Client: The target is a cytoplasmic protein from Eubacteriales: MKIKDLLPIGSIVRLQNGQKRLMITGVLQSKEDELDKQYDYLGILYPEGHIGGDFQYLFNHEDIDEIVFRGYEDQERQVFLNKLVGLYHQ

The starting nanobody, numbered sequentially along its chain, is: QVQLQESGGGLVQAGGSLRLSCAVSGITEPIDIFYWYRQAPGKQRELVAIILKKGKTFYADSAKGRFTISRDNTKNTVYLQMDNLKPEDTAVYYCNALFKLQSYWGQGTQVTVSS

The predicted pose of the binder on its target:
């Protein structure tokens, strides 16, 4: 997946074979014990929000079945994405 | 097949108590989150209480101080102890279980509180 196509943080999604909605809170994340495996997204339960470390979910863009709400985007975000492209060579 | 079976509803006089139960079959691991919801006639379904796998709880304002959610992970069962019941607690009560981002619902149990 290309960095330019990442959903913005604050997006609300539902994954394939899941009924529970997640809110995206991070991008390009790894598990602490698997630093060589990167996921496109980190999400938390919607509408509960952050209710503890056991309810944080790593997933990829291809895991998304439905984008319920696309999060906030502006120029600041575009500048950030451009910098990420340079750092990750994507 | 995953099934949720609620029980414990019924008719009770105001000031009385009921204990609802909801047992999950078809999943042997502890449920991630249990919820209780209720729906009164002509109203939207509303959240009553939440209990996480490790026992942390959250309550709607209408339930605080009167209702207690609890769970038994060995039986994959959630309970709602309802004390000091009022006519406005009359509703169909539903349990909901979240497991690995799948949401499972019971059929509901009627609670009727007479004045």
């Amino acid at each position: 997946m290309k960095i330019k196509d990442l959903l913005p943080i604050g997006s609300i999604v539902r994954l394939q074979n899941g009924q529970k909605r997640l809110m995206i809170t991070g991008v390009l994340q790894s598990k602490e014990d698997e630093l060589d495996k990167q996921y496109d997204y980190l999400g938390i339960l919607y509408p509960e929000g952050h209710i503890g470390g056991d309810f944080q979910y790593l997933f990829n863009h291809e895991d998304i079945d439905e984008i319920v709400f696309r999060g906030y985007e502006d120029q600041e975000r575009q500048v950030f994405l451009n910098k990420l492209v340079g750092l990750y060579h994507q | 097949q995953v099934q949720l079976q609620e029980s414990g509803g019924g008719l009770v006089q105001a000031g009385g108590s009921l204990r609802l139960s909801c047992a999950v079959s078809g999943i042997t691991e502890p449920i991630d989150i249990f919820y209780w919801y209720r729906q009164a006639p002509g109203k939207q379904r509303e959240l009553v209480a939440i209990i996480l796998k490790k026992g942390k709880t959250f309550y709607a304002d209408s339930a605080k101080g009167r209702f207690t959610i609890s769970r038994d992970n060995t039986k994959n069962t959630v309970y709602l102890q309802m004390d000091n019941l009022k006519p406005e607690d009359t509703a169909v009560y539903y349990c909901n279980a979240l497991f690995k981002l799948q949401s499972y619902w019971g059929q509901g149990t009627q609670v009727t509180v007479s004045s």

Consultant: All structures and effects here come from comparing computational predictions, not from measurements.

Client: Is D32M/S103N a favourable change for binding?

Consultant: No, it is predicted to be unfavourable. In CDR1, Asp32 only grazes target Phe55, whereas Met32 rests against target Asp54 and Phe55. In CDR3, Asn103 loses Ser103's backbone hydrogen bond to target Gln19, and binder Gln102 switches its hydrogen bond from the target's backbone at Asn17 to Gln19. That rearrangement may outweigh the added packing, but the two effects cannot be separated.

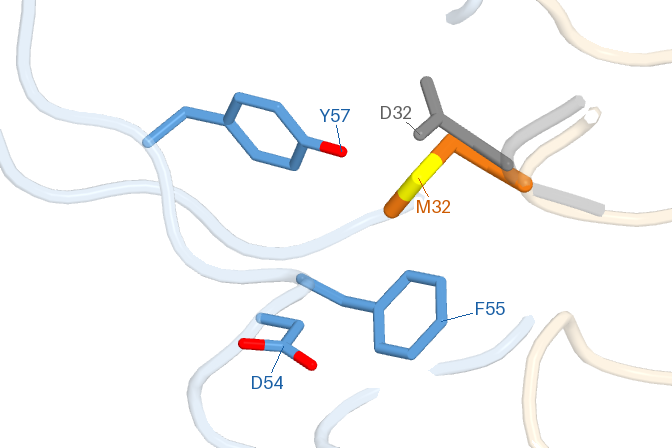
D32M beside target Asp54, Phe55 and Tyr57, with the old side chain gray, the new one orange and target residues blue. Each close-up shows one of several predicted models, with close polar atoms joined by dashes; a bond that most other predictions lack is treated as absent in the text.

Client: What is the expected affinity change for Y35N/L52V?

Consultant: A large predicted decrease. Tyr35 in CDR1 hydrogen-bonds to and lies against target Glu48, while Leu52 in CDR2 meets target Phe55. With both shortened, the nanobody has no reliable placement on the target, and either substitution could be responsible.

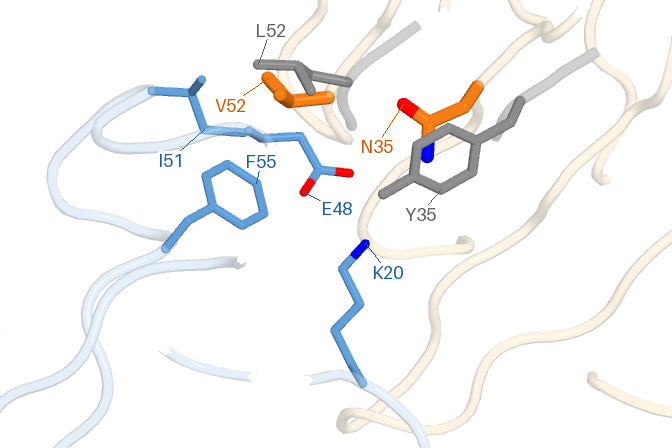
Y35N/L52V with target Lys20, Glu48, Ile51 and Phe55.

Client: If L98E were made, would binding suffer?

Consultant: Yes, predicted binding suffers badly. Leu98 in CDR3 sits against target Lys20 and Leu45, and the mutant yields no convincing complex. Glutamate might seem a good partner for lysine, but this spot probably needs a hydrocarbon side chain against the leucine and the lysine's nonpolar stem.

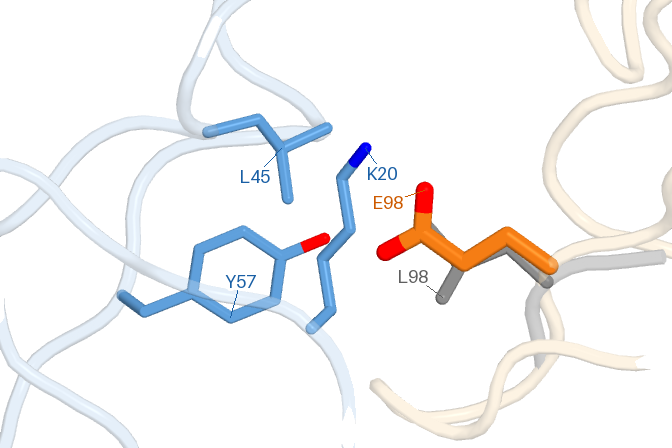
L98E near target Lys20, Leu45 and Tyr57.

Client: Tell me whether S103R gains or loses affinity.

Consultant: It loses predicted affinity. Arg103 keeps serine's backbone hydrogen bond to target Gln19 but brings a positive charge close to target Lys20, so repulsion is the likely cost.

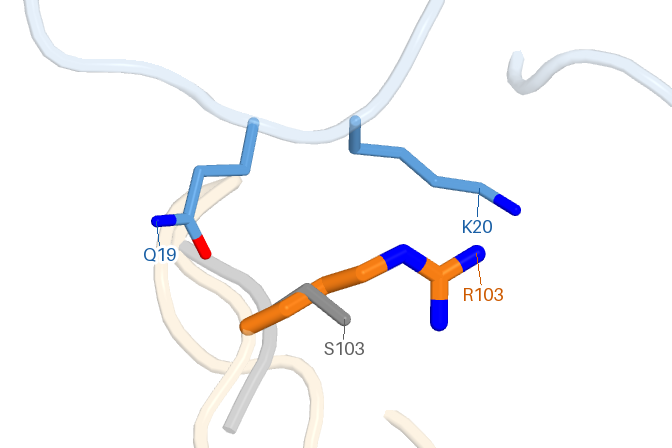
S103R beside target Gln19 and Lys20.

Client: Could you say whether L52G/L101I is favourable?

Consultant: It is modelled as strongly unfavourable, with no dependable bound arrangement. Glycine removes the side chain that meets target Phe55. Leu101 in CDR3 pairs its backbone with those of target Gln19 and Lys20 and nestles among target Lys20, Leu22 and Tyr57. Isoleucine branches nearer the backbone and might disturb that fit, though neither substitution is isolated.

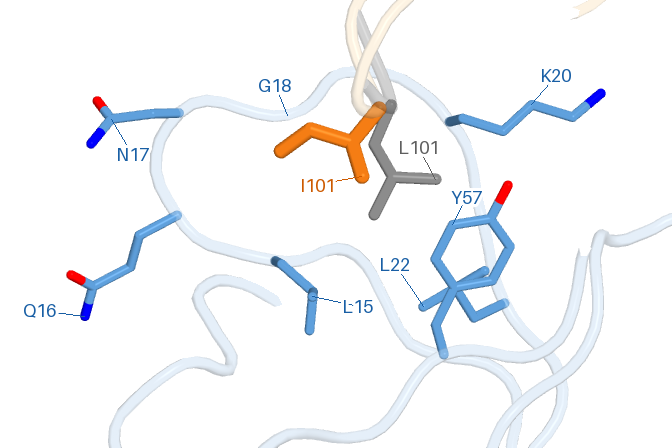
L101I laid onto the earlier design's pose, with target Leu15, Gln16, Asn17, Gly18, Lys20, Leu22 and Tyr57.

Client: What affinity change is expected for Y35N alone?

Consultant: A large computed decrease. Even with binder Leu52 intact, this substitution leaves the complex uncertain. Asparagine can form hydrogen bonds, but probably lacks the reach and broad surface that tyrosine offers target Glu48.

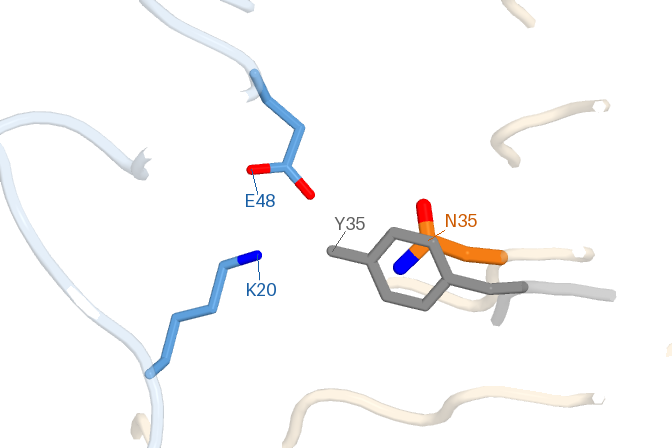
Y35N with target Lys20 and Glu48.

Client: Would binding suffer with I50W?

Consultant: No, it is predicted to improve. Ile50 in CDR2 makes no consistent contact, whereas Trp50 lies against target Glu48 and Ile51. The larger ring appears to span a gap that isoleucine cannot. This mutant replaces the starting design as the current lead.

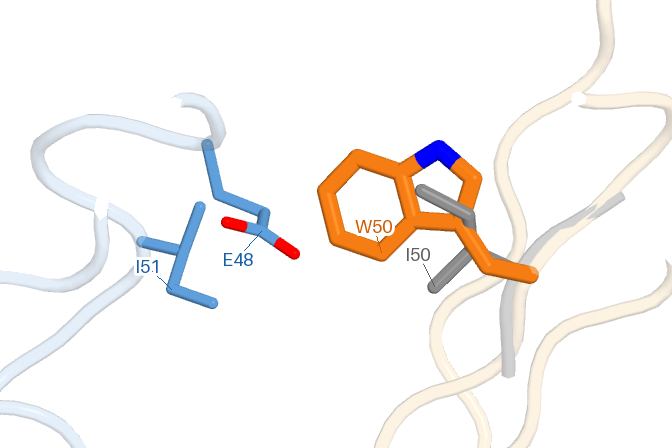
I50W beside target Glu48 and Ile51.

Client: Does adding I33M gain or lose affinity?

Consultant: It loses predicted affinity against the current lead. Ile33 in CDR1 touches target Phe55, and Met33 reaches target Leu45 and Ile51 as well. The contacts do not explain the loss, since the mutant touches more of the target yet fares worse.

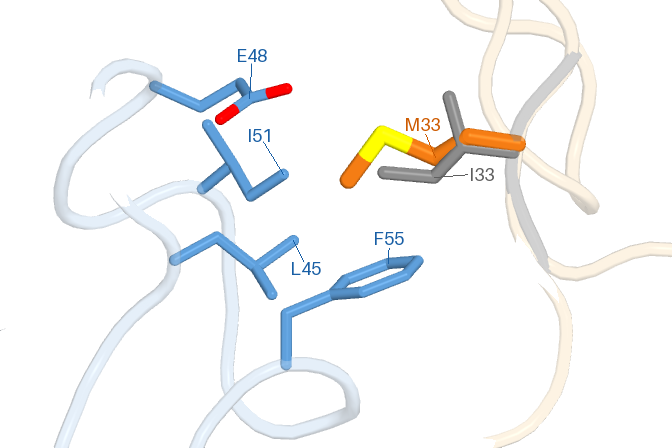
I33M among target Leu45, Glu48, Ile51 and Phe55.

Client: Is L52Y/Q102L a favourable change?

Consultant: No, the prediction is unfavourable. Tyr52 keeps leucine's contact with target Phe55 and adds packing and a hydrogen bond to target Asp54. Leu102 gives up glutamine's bond to the target's Asn17 backbone and only skims that loop. Elsewhere, binder Asp32 settles against target Phe55, and binder Tyr35 gains a hydrogen bond to target Lys20. These mixed changes leave the cause unclear.

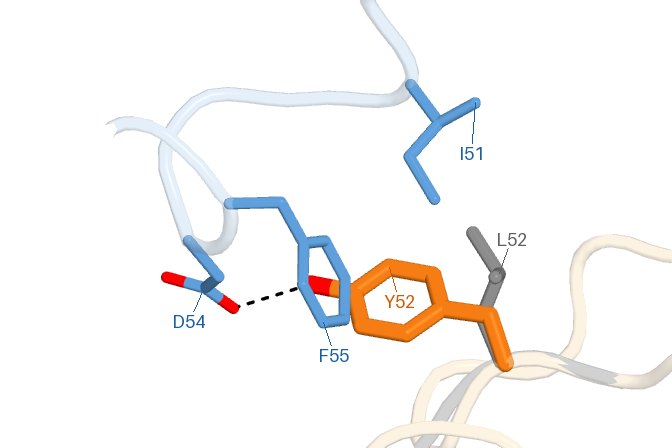
L52Y near target Ile51, Asp54 and Phe55.

Client: What is the expected affinity change for D32W?

Consultant: A decrease is expected. Asp32 scarcely reaches target Phe55 in the current lead, while Trp32 lies against target Phe55 and Tyr57. That aromatic packing looks attractive, so the contacts give no clear reason for the result.

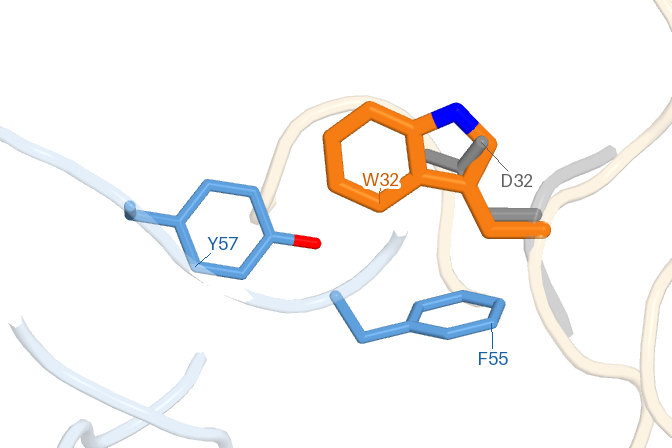
D32W beside target Phe55 and Tyr57.

Client: If L52A/Q102L were made, would binding suffer?

Consultant: No, modelled binding improves, and both substitutions join I50W in the current lead. Ala52 still touches target Phe55, while Leu102 trades the hydrogen bond to target Asn17 for packing against target Gly18. Binder Asp32 and Lys53 now rest on target Phe55 and Asp54 respectively, and binder Tyr35 hydrogen-bonds to target Lys20.

Comparison with L52Y/Q102L shows that alanine suits position 52 better than tyrosine here, perhaps by letting CDR2 sit closer. It does not show which substitution drives the gain over the previous lead.

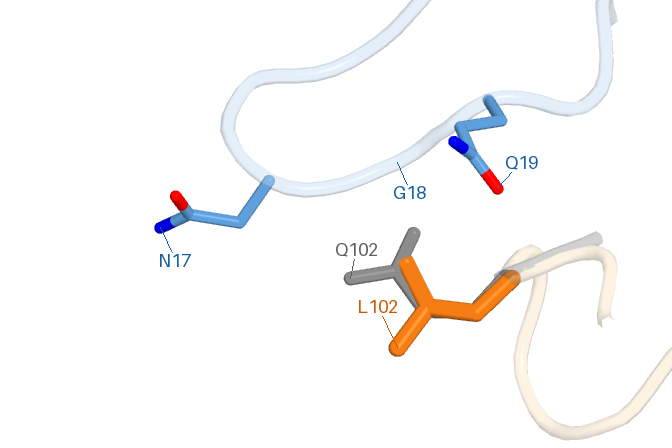
Q102L with target Asn17, Gly18 and Gln19.

Client: Tell me whether K54L/L98Y gains or loses affinity.

Consultant: It loses a great deal of predicted affinity, and no trustworthy complex emerges. Binder Lys54 in CDR2 forms a salt bridge with target Asp54, which leucine cannot do. Tyrosine may also be too bulky for Leu98's place against target Lys20 and Leu45, but the pair does not separate these effects.

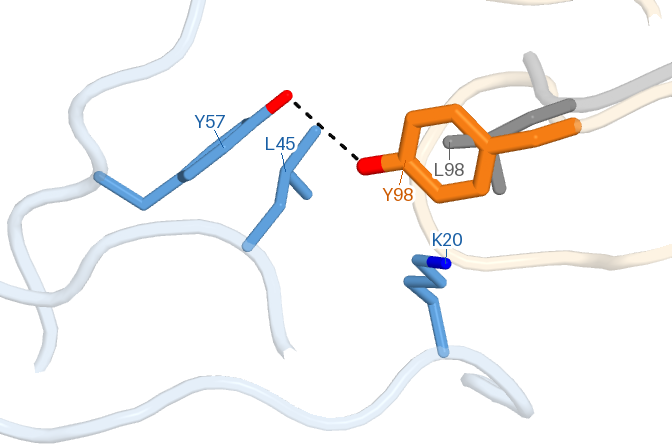
L98Y near target Lys20, Leu45 and Tyr57.

Client: Is L98P favourable for binding?

Consultant: No, it is predicted to be highly unfavourable, leaving the nanobody's placement unresolved. Proline is nonpolar, but it restricts the backbone and probably cannot reproduce leucine's reach toward target Lys20 and Leu45.

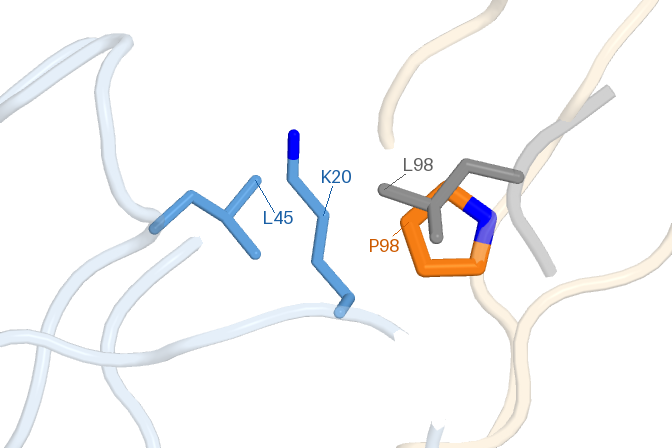
L98P beside target Lys20 and Leu45.

Client: What affinity change should I expect from K54D?

Consultant: None to speak of is predicted, so the current lead keeps Lys54. The salt bridge to target Asp54 disappears, and the binder's new aspartate merely brushes target Ile51. The bridge therefore seems dispensable, which points toward L98Y as the likelier problem in K54L/L98Y.

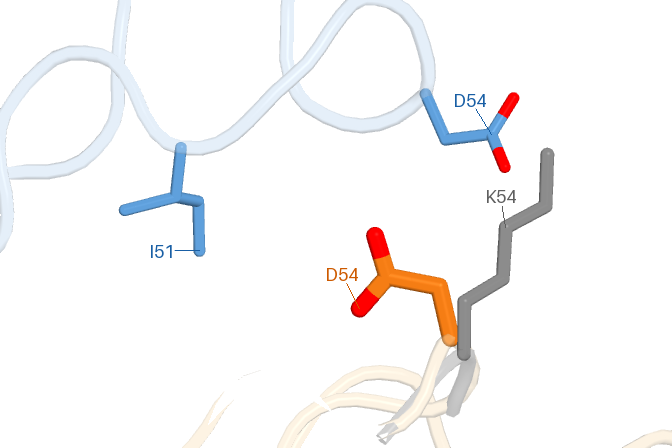
Binder K54D with target Ile51 and Asp54.

Client: Would D32N/L101A make binding suffer?

Consultant: Yes, severely in the prediction, with no credible binding geometry. Asn32 removes a charge beside target Phe55, while Ala101 removes most of the side chain lodged among target Lys20, Leu22 and Tyr57. Losing that hydrophobic packing is a plausible cause, although D32N may contribute.

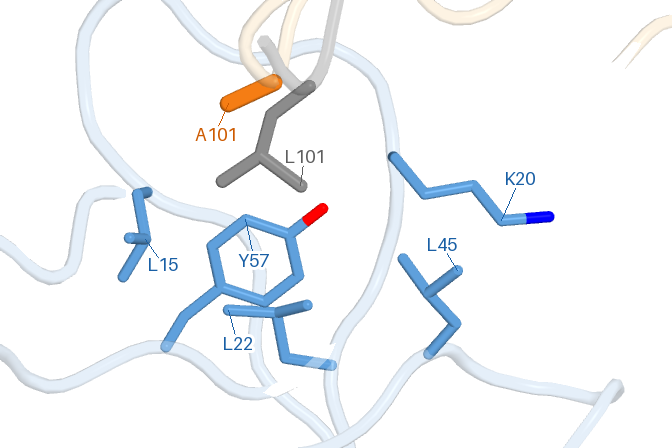
L101A among target Leu15, Lys20, Leu22, Leu45 and Tyr57.

Client: Does Y35N gain or lose affinity in the current lead?

Consultant: It again loses heavily in computed affinity. Tyr35 here hydrogen-bonds to target Lys20 and Glu48 and leans on that glutamate, whereas Asn35 holds no lasting contact. The gains elsewhere evidently do not make this tyrosine expendable.

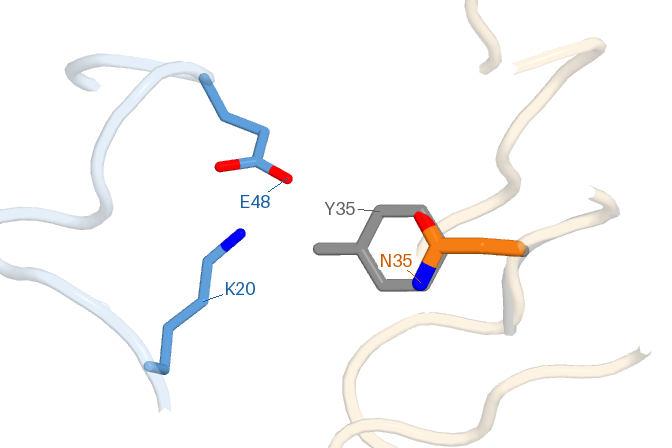
Y35N beside target Lys20 and Glu48.

Client: Could you say whether D32P/L102G is favourable?

Consultant: It is predicted to be very unfavourable. Pro32 keeps the contact with target Phe55, but Gly102 loses leucine's packing against target Gly18 and only grazes target Gln19. Binder Lys53 leaves target Asp54, although binder Leu101 picks up target Leu15. Lost packing and a looser CDR3 could explain this, as could proline's constraint on CDR1.

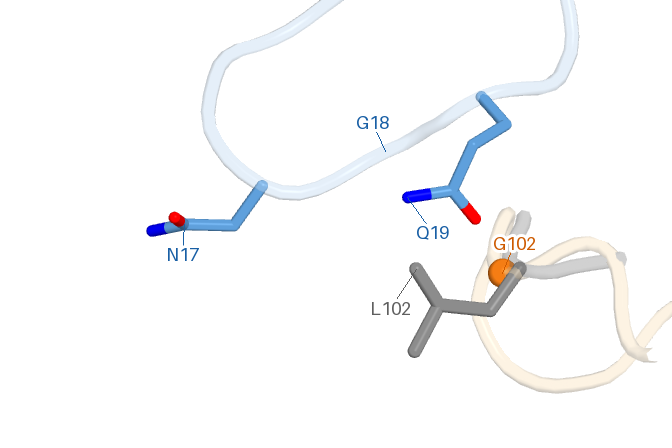
L102G near target Asn17, Gly18 and Gln19.

Client: What is the expected affinity change for S103F?

Consultant: A predicted increase, so it joins the current lead. Phe103 retains the backbone hydrogen bond to target Gln19 and adds packing against target Gln19 and Lys20, though binder Tyr35 stops packing against target Glu48. The neutral ring probably covers the nonpolar parts of the glutamine and lysine without the repulsion that arginine brings.

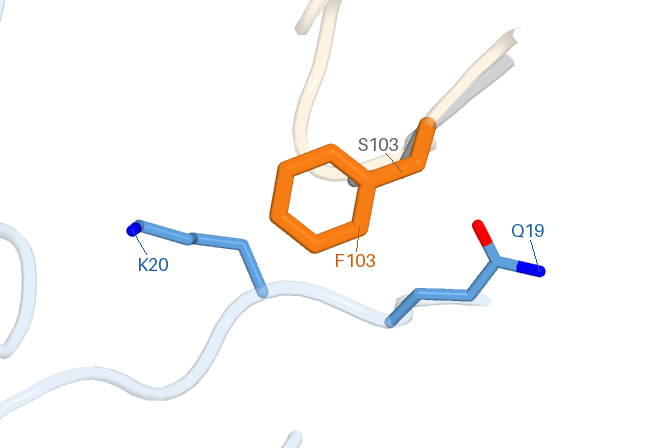
S103F with target Gln19 and Lys20.

Client: Which design is best overall?

Consultant: The one carrying I50W/L52A/Q102L/S103F, which has a confidently modelled interface and is predicted to bind far better than the start: QVQLQESGGGLVQAGGSLRLSCAVSGITEPIDIFYWYRQAPGKQRELVAWIAKKGKTFYADSAKGRFTISRDNTKNTVYLQMDNLKPEDTAVYYCNALFKLLFYWGQGTQVTVSS

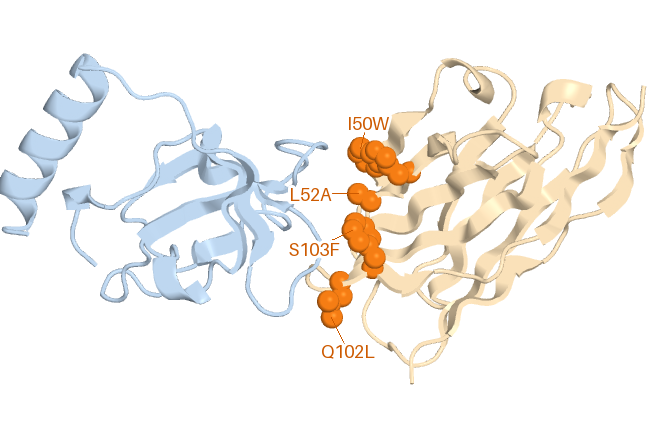
The whole final complex, with the target pale blue, the binder pale orange and side chains that differ from the start as orange spheres.

Client: What does this target want from a binder?

Consultant: The predictions favour an interface built on binder Tyr35, Leu98 and Leu101. Tyrosine supplies a long reach to hydrogen-bond with target Lys20 and Glu48, and Leu98 a medium-sized aliphatic side chain against target Lys20 and Leu45. Leu101 combines backbone pairing with packing near target Leu22 and Tyr57, though its evidence comes only from double mutants.

Around these, they favour aromatic side chains at binder positions 50 and 103: tryptophan against target Glu48 and Ile51, and phenylalanine against target Gln19 and Lys20. Small Ala52 and nonpolar Leu102 are favoured as a pair, while binder Lys54's salt bridge appears optional.

They argue against asparagine at binder position 35, glutamate, proline and probably tyrosine at 98, and a positive charge at 103. They also disfavour Trp32 and Met33 in the binder, so extra contact alone is no reason to keep a substitution.